Fitting a nanobody to a microsporidian DOC domain

This site on a DOC domain-containing protein from Microsporidia posed a mixed chemical problem. Leucines and isoleucines lay among acidic and small polar side chains, so a binder had to cover the greasy patches without leaving their polar neighbours short of water or hydrogen-bond partners.

Target sequence: MNIRLSSSKRDHGVKELLSSDLSEYWATDDSLPHGIQFTFCKLTYVEEVRIFLSHSQDDSYTPREIEVLCGLTESTIDSIILTSLLEPEGYIVFNVNKKCFFLQIIILSNHQEGKDSHIRNIKIMESKTKEMYLKVEQ

Starting nanobody: QLQLVESGGGLVQAGGSLRLSCTASGSTGGMGWFRQGPGKEREFVAYITGLSLKTYYADSVKGRFTISRDNAKNTLYLQMNSLKSEDTAVYYCAAFTLTPGFKVVWGKGTRVTVSS

In silico complex, binder last:
Amino acid sequence: MNIRLSSSKRDHGVKELLSSDLSEYWATDDSLPHGIQFTFCKLTYVEEVRIFLSHSQDDSYTPREIEVLCGLTESTIDSIILTSLLEPEGYIVFNVNKKCFFLQIIILSNHQEGKDSHIRNIKIMESKTKEMYLKVEQ
Amino acid sequence: QLQLVESGGGLVQAGGSLRLSCTASGSTGGMGWFRQGPGKEREFVAYITGLSLKTYYADSVKGRFTISRDNAKNTLYLQMNSLKSEDTAVYYCAAFTLTPGFKVVWGKGTRVTVSS
């Protein structure tokens, strides 16, 4: 499995995004939009994506509009859901319920017109009780 | 290397209309329009998905702007109606490229000035 970020600040990349230590986070280093792409090595069922956000800690770095996309090929990636968030605090659940080779998370905007975004954790759930093991590969 | 070229900007009176185009040098995933007004940060305007052509708009432009795309021509459009002075900005086309890997590509921008 491969995980790509649109941008990241040093020491705030994939390792920090996948860490269960919520004081760690992925920090972007570019203008919106921002993105995460998962490329699976086999057809993979994704029930939901969970994203930890904290407006109280991240302020203007907190994503507002987040889109989740899934596809079987590069040309068939399509939107599952786009959600507009109001001052989120905790894990936000995005229902996918599809088999994917590609899974994308796109941040289209931040709170308070912020430029860079923080995400403190992401989980991919194969079922409501079974978390996918994410291995870092860049 | 993917390149994006915007066109169609110009001077228009409030209440008028303008159509922007953005031509990509190759296939893309989702595409969007962003804008940067005087003294402001770049902000989201509209987004369209690559296959299902689902559209999303900032609240400030809903009902006035329409995003569309022609995948056969690798071209993104923004129809802007009922223009207001606050729509004055440089408008940027953006696309996510999946090959060779995930990144965001920007155009150079096209200027829209709305006079009262």

All structures and binding effects here were model predictions, and experiments might show something different. Each mutant combined swaps in the nanobody and was compared with the reference, the best design up to that point. Residues are numbered sequentially along each chain, not by an antibody scheme.

1. The first mutant combined L51F, K54R and G101L. Binder L51 had rested against target T76 and D78, while K54 and G101 had grazed target S79 and R4, respectively. It scored below the starting design, which remained the reference. The mutant could not be placed reliably on the target, so although all three swaps added bulk, crowding was only a guess at the cause.

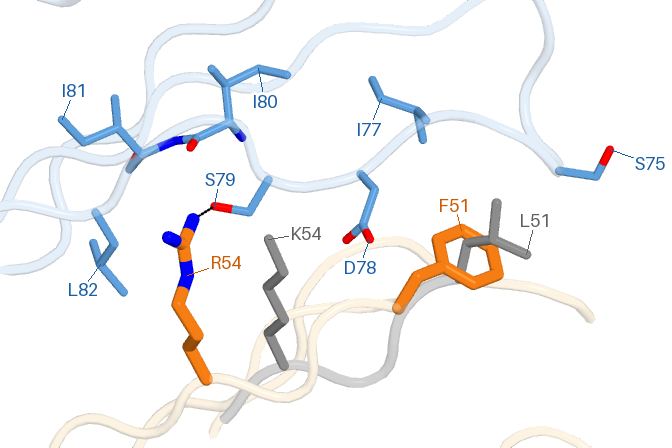
L51F and K54R beside target S75 and I77 through L82, with old side chains in gray, new ones in orange and target residues in blue. These views use one predicted model apiece and draw its polar contacts as dashes; the description keeps to bonds found in a majority of the models.

2. Next came Y47F, L51V and F102Y. Binder Y47 had hydrogen-bonded to target E67 and leaned on L108, L51 had met target T76 and D78, and F102 had covered target S6, G35, Q37 and Q104. The set was expected to hurt binding, and its pose was uncertain. Phenylalanine lacks tyrosine's hydroxyl, so losing the E67 bond was one plausible cost.

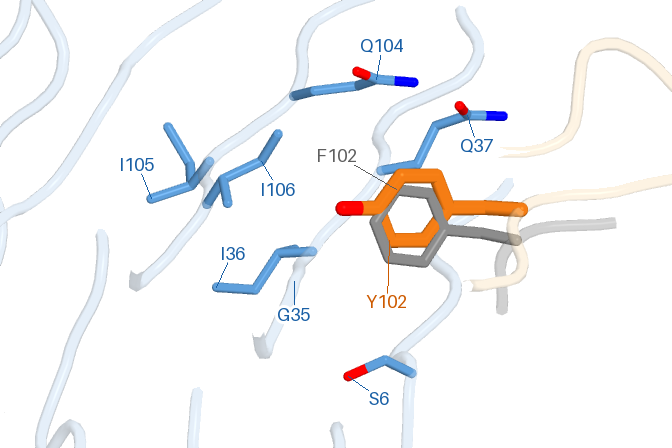
F102Y with target S6, G35 through Q37 and Q104 through I106.

3. This mutant carried A94V, F96G and G101D. Binder F96 had sat against target P33 and I106, G101 had brushed target R4, and A94 had no consistent partner. The swaps were predicted to impair binding. No dependable pose emerged, but removing the whole side chain at 96 may have left a hydrophobic patch uncovered.

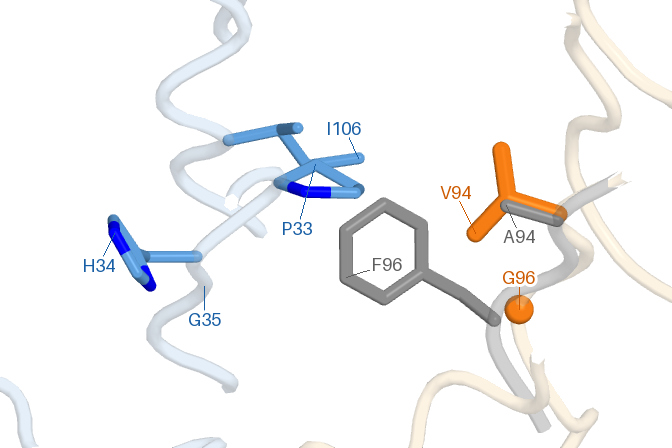
F96G and A94V laid onto the earlier design's pose, near target P33, H34, G35 and I106.

4. S52L, Y56F and L98E were tried together. Binder S52 had held target D78 through both backbone and side-chain hydrogen bonds, Y56 had touched target L82, and L98 had lain against target E74 and I77. The result was expected to be a weaker binder. Its placement was unclear, though losing the serine hydroxyl and bringing a negative charge toward E74 were both possible liabilities.

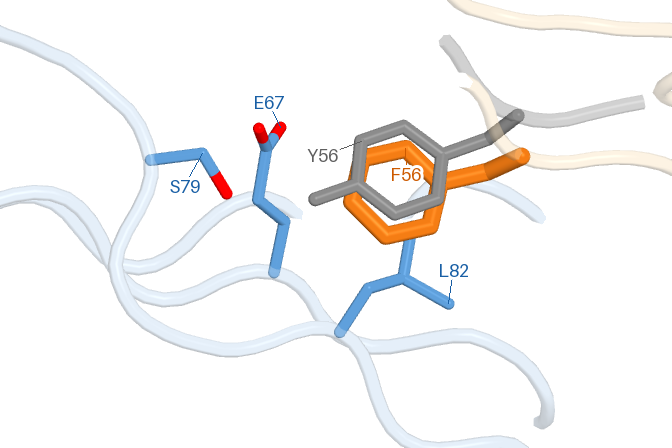
Y56F with target E67, S79 and L82.

5. The next swaps were G29N, Y47W and L98W. Binder G29 had made no lasting contact, Y47 had engaged target E67 and L108, and L98 had met target E74 and I77. This mutant scored above the starting design and became the reference. W47 preserved the E67 hydrogen bond and L108 contact, N29 skimmed target E74 and I77, and W98 spread over target G35, I36, Q37 and Q104. The broad tryptophan rings may have outweighed the losses: binder T49's bond to target D78, and F102's contacts with target Q37 and Q104.

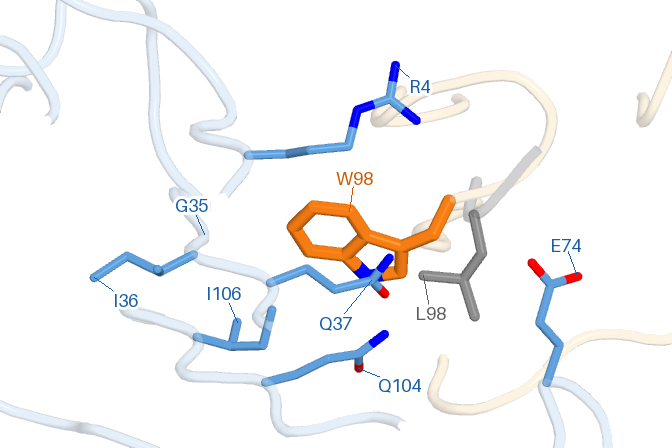
L98W among target R4, G35, I36, Q37, E74, Q104 and I106.

6. W47Y restored the tyrosine, alongside S52D and K54R. Binder W47 had bonded to target E67 and S52 to target D78, while K54 had just reached target S79 and I80. Binding was predicted to suffer. Y47 still bonded to E67, and new hydrogen bonds joined R54 to target S79 and W98 to target Q104, but D52 lost its hold. Replacing D78's hydrogen-bond partner with another acid was the likeliest problem.

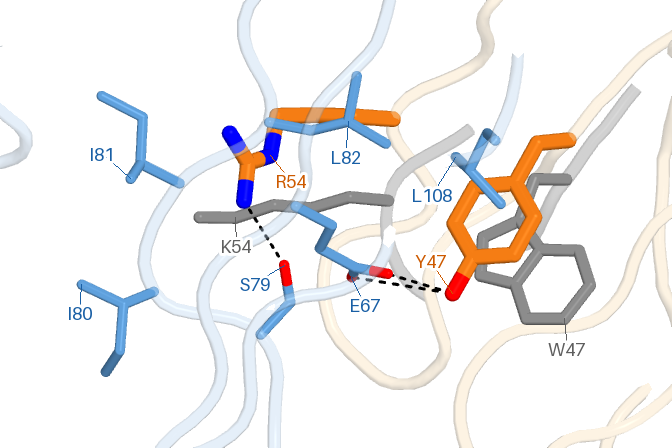
W47Y and K54R near target E67, S79 through L82 and L108.

7. W98H and F102Y exchanged two rings. Binder W98 had covered target G35 through Q37 and Q104, and F102 had touched target S6 and G35. The pair was expected to hurt. Y102 kept its predecessor's contacts and added target Q37, whereas H98 rested on target S75 instead. That suggested lost coverage at 98, although the added hydroxyl at 102 could also have carried a cost.

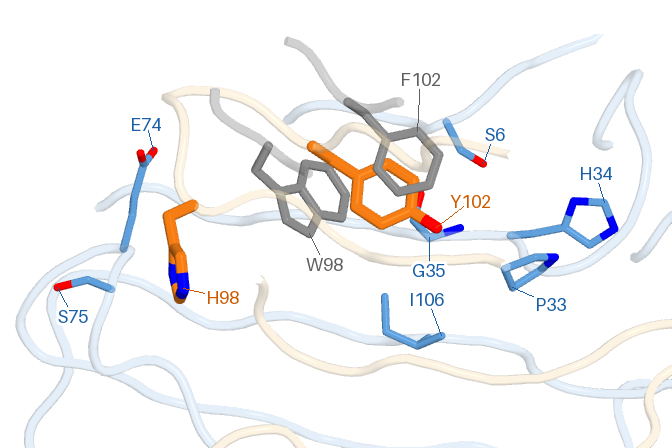
F102Y and W98H with target S6, P33 through G35, E74, S75 and I106.

8. Another mutant brought in N29Y, T99K and V104I. Binder N29 had lightly touched target E74 and I77, T99 had hydrogen-bonded to target E74, and V104 had leaned on target P33. It scored below the reference. Y29 settled against target E74, I77 and Q104, and I104 kept P33, but K99 found no stable partner despite its positive charge. Binder W98 shifted from target Q37 and Q104 toward E74 and S75. That shift and the lost hydrogen bond may have outweighed the new packing.

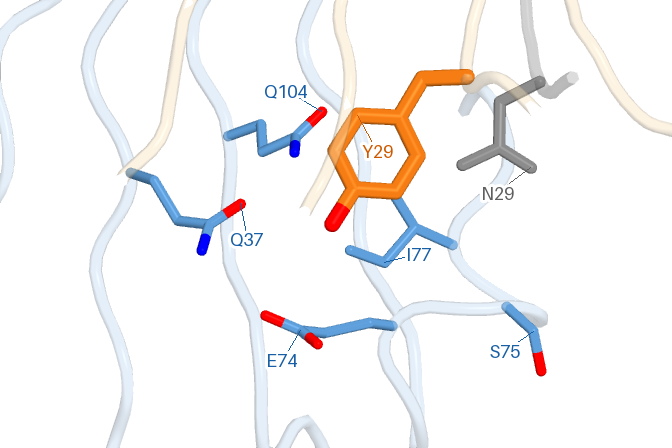
N29Y near target Q37, E74, S75, I77 and Q104.

9. N29Y appeared again, now with L51A and F102L. Binder N29 had skimmed target E74 and I77, L51 had contacted target T76 and D78, and F102 had covered target S6 and G35. The combination was predicted to impair binding. Y29 met target E74 and S75, and L102 added target I36, but A51 no longer reached T76. The smaller side chains at 51 and 102 perhaps buried less surface.

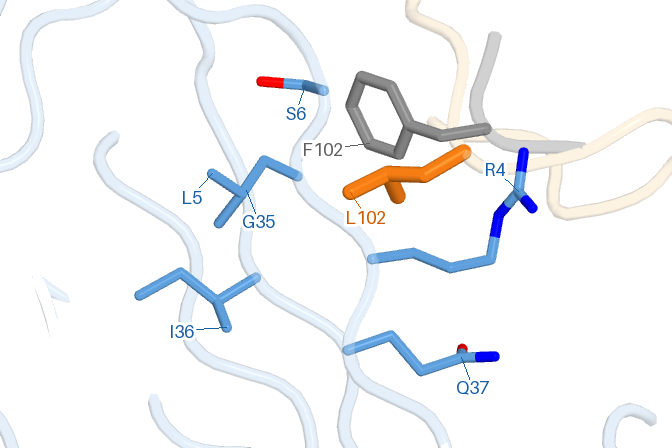
F102L with target R4 through S6 and G35 through Q37.

10. N29W, F96S and F102I followed. Binder N29 had sat at the fringe of target E74 and I77, F96 against target P33 and I106, and F102 against target S6 and G35. This was expected to be a far weaker binder, and it had no trustworthy pose. A small polar serine plausibly suited the greasy P33 and I106 patch poorly, but the other swaps could have shared the blame.

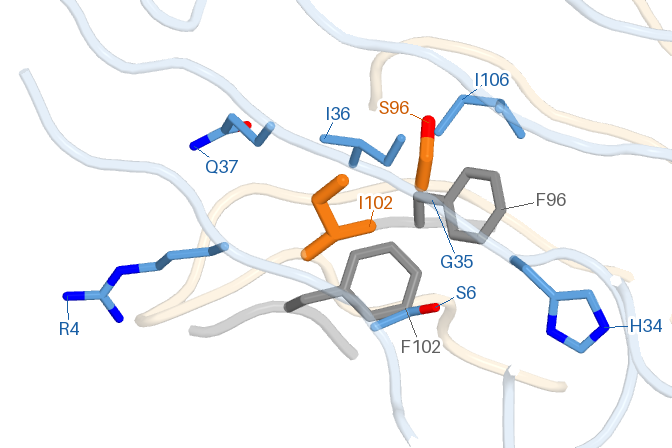
F102I and F96S near target R4, S6, H34 through Q37 and I106.

11. This set comprised G50H, P100D and G101Y. Binder G50 had grazed target D78, while P100 had a backbone hydrogen bond with target R4, which G101 also brushed. The swaps were expected to hurt. H50 made only glancing contacts, D100 scarcely reached R4 despite the opposite charge, and Y101 had no regular partner. Binder T99 lost its bond to target E74, and W98 left target Q37 and Q104, suggesting an unhelpful rearrangement of the loop.

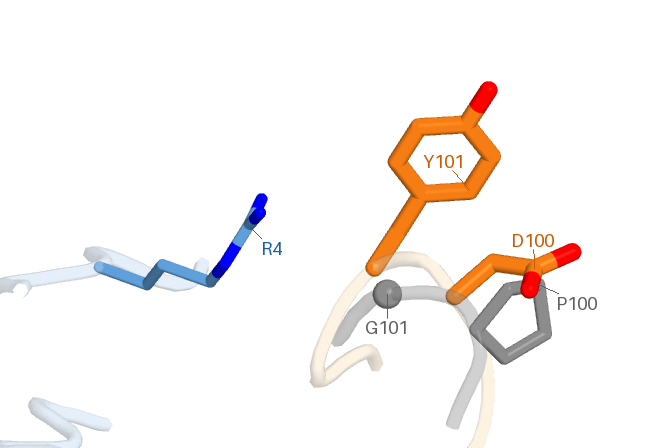
P100D and G101Y beside target R4.

12. W47F, L51H and Y56W came next. Binder W47 had bonded to target E67 and touched L108, L51 had met target T76 and D78, and Y56 had rested on target L82. The mutant scored far below the reference. F47 still touched E67 but could not hydrogen-bond to it, and H51 lost T76. W56 stretched across target E65, L82, T83 and S84, yet that wider footprint apparently could not repay the losses.

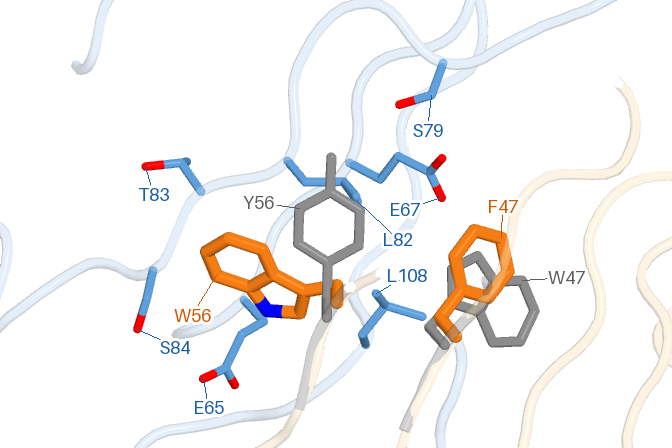
Y56W and W47F with target E65, E67, S79, L82 through S84 and L108.

13. The next mutant carried L51I, F96L and V104S. Binder L51 had touched target T76 and D78, F96 had covered target P33 and I106, and V104 had also met P33. These swaps were predicted to improve binding greatly, making this the new reference. I51 and L96 kept the same partners, while S104 stayed against P33 and added a hydrogen bond to the backbone of target S31. Elsewhere, contacts shifted both ways: binder F102 gained target R4, for example, while T99 lost its bond to target E74. The new bond and a better aliphatic fit may both have contributed.

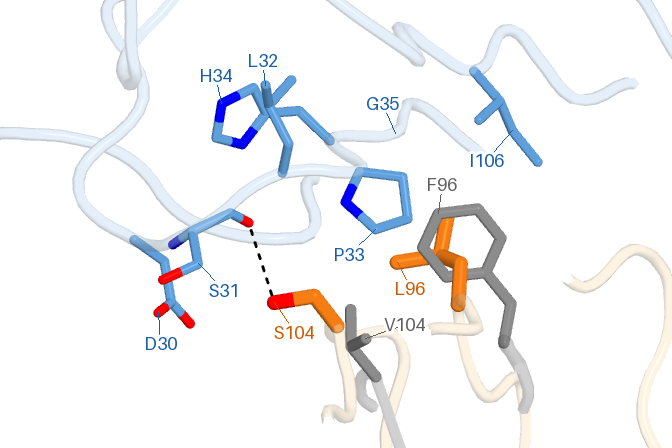
F96L and V104S near target D30 through G35 and I106.

14. T99R, P100G and K103R altered one binder loop. By now T99 had no persistent contact, and P100 and K103 only brushed target R4 and S6, respectively. The set was expected to help and was carried forward as the reference. Neither R99 nor G100 held on to the target, and R103 still only grazed S6, so the contacts did not explain the gain.

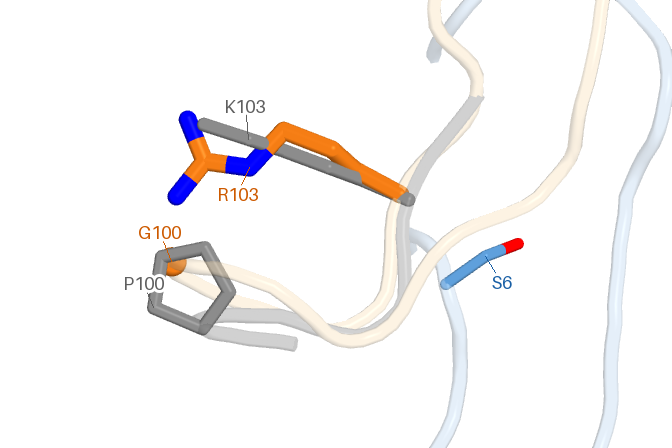
K103R and P100G with target S6.

15. W98Y was paired with G101P. In the reference's structure, binder W98 had lain against target E74 and Q104, and G101 had skimmed target R4. The mutant scored above the reference and replaced it. Y98 made just a light contact with E74 and P101 with R4, but binder G100 gained a backbone hydrogen bond to target R4. Proline may have steadied the loop in a shape suited to that bond, though neither swap was tested alone.

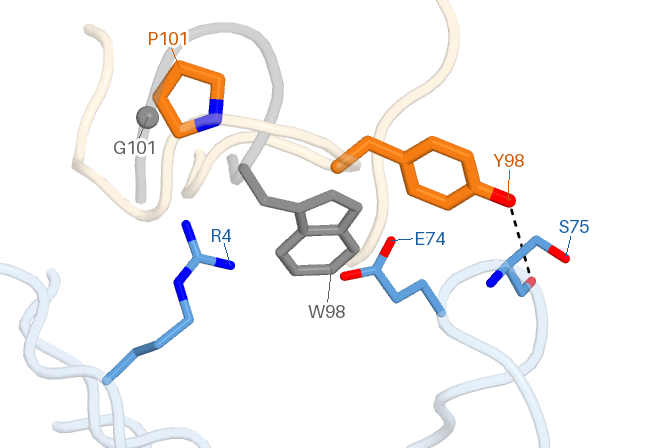
W98Y and G101P near target R4, E74 and S75, with the old binder laid onto the new pose.

That mutant was the best overall and was expected to be a far stronger binder than the starting nanobody. It carried G29N, Y47W, L51I, F96L, L98Y, T99R, P100G, G101P, K103R and V104S.

Final nanobody: QLQLVESGGGLVQAGGSLRLSCTASGSTNGMGWFRQGPGKEREFVAWITGISLKTYYADSVKGRFTISRDNAKNTLYLQMNSLKSEDTAVYYCAALTYRGPFRSVWGKGTRVTVSS

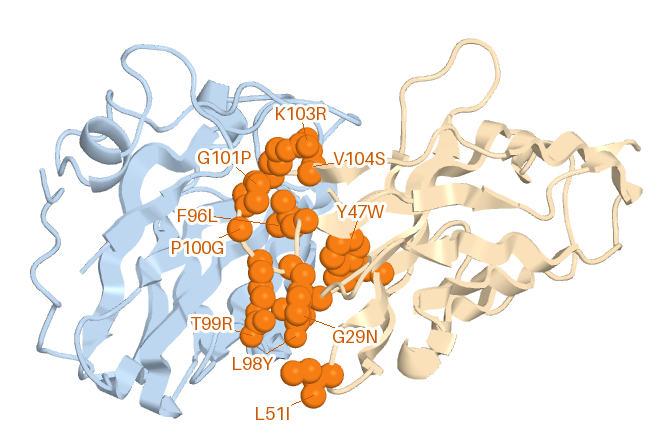
The final complex, with the target in pale blue, the binder in pale orange and side chains that differ from the start as orange spheres.

Because swaps always came in groups, the preferences at single positions remained inferences. Around the target's acids, the predictions favored neutral hydrogen-bond donors: binder W47 for target E67, with its ring against target P33 and L108, and binder S52 for target D78. Beside them, binder I51 covered target T76 and D78, and Y56 covered target L82. Shape seemed to matter at 51, where phenylalanine, valine, alanine and histidine all appeared in lower-scoring mutants.

Around target P33, the predictions favored hydrophobic packing edged with bonds to the target's backbone. Binder L96 covered target P33 and I106, and binder F34 and F44 met target L32 and L108, respectively. Binder S104 and W106 bonded to the backbones of target S31 and L32, as N29 did at target I77. Binder F102 lay across target R4 through S6 and G35 through Q37, next to the backbone bond from G100 to target R4. Broad contact at binder position 98 was dispensable in the final loop.

The changes to avoid, as far as the predictions went, were phenylalanine at binder position 47, leucine or an acid at 52, glycine or serine at 96, large aromatics at 29, and the tested replacements of Y56 and F102. Overall, they favored well-placed hydrogen bonds beside snug hydrophobic contacts over added bulk alone.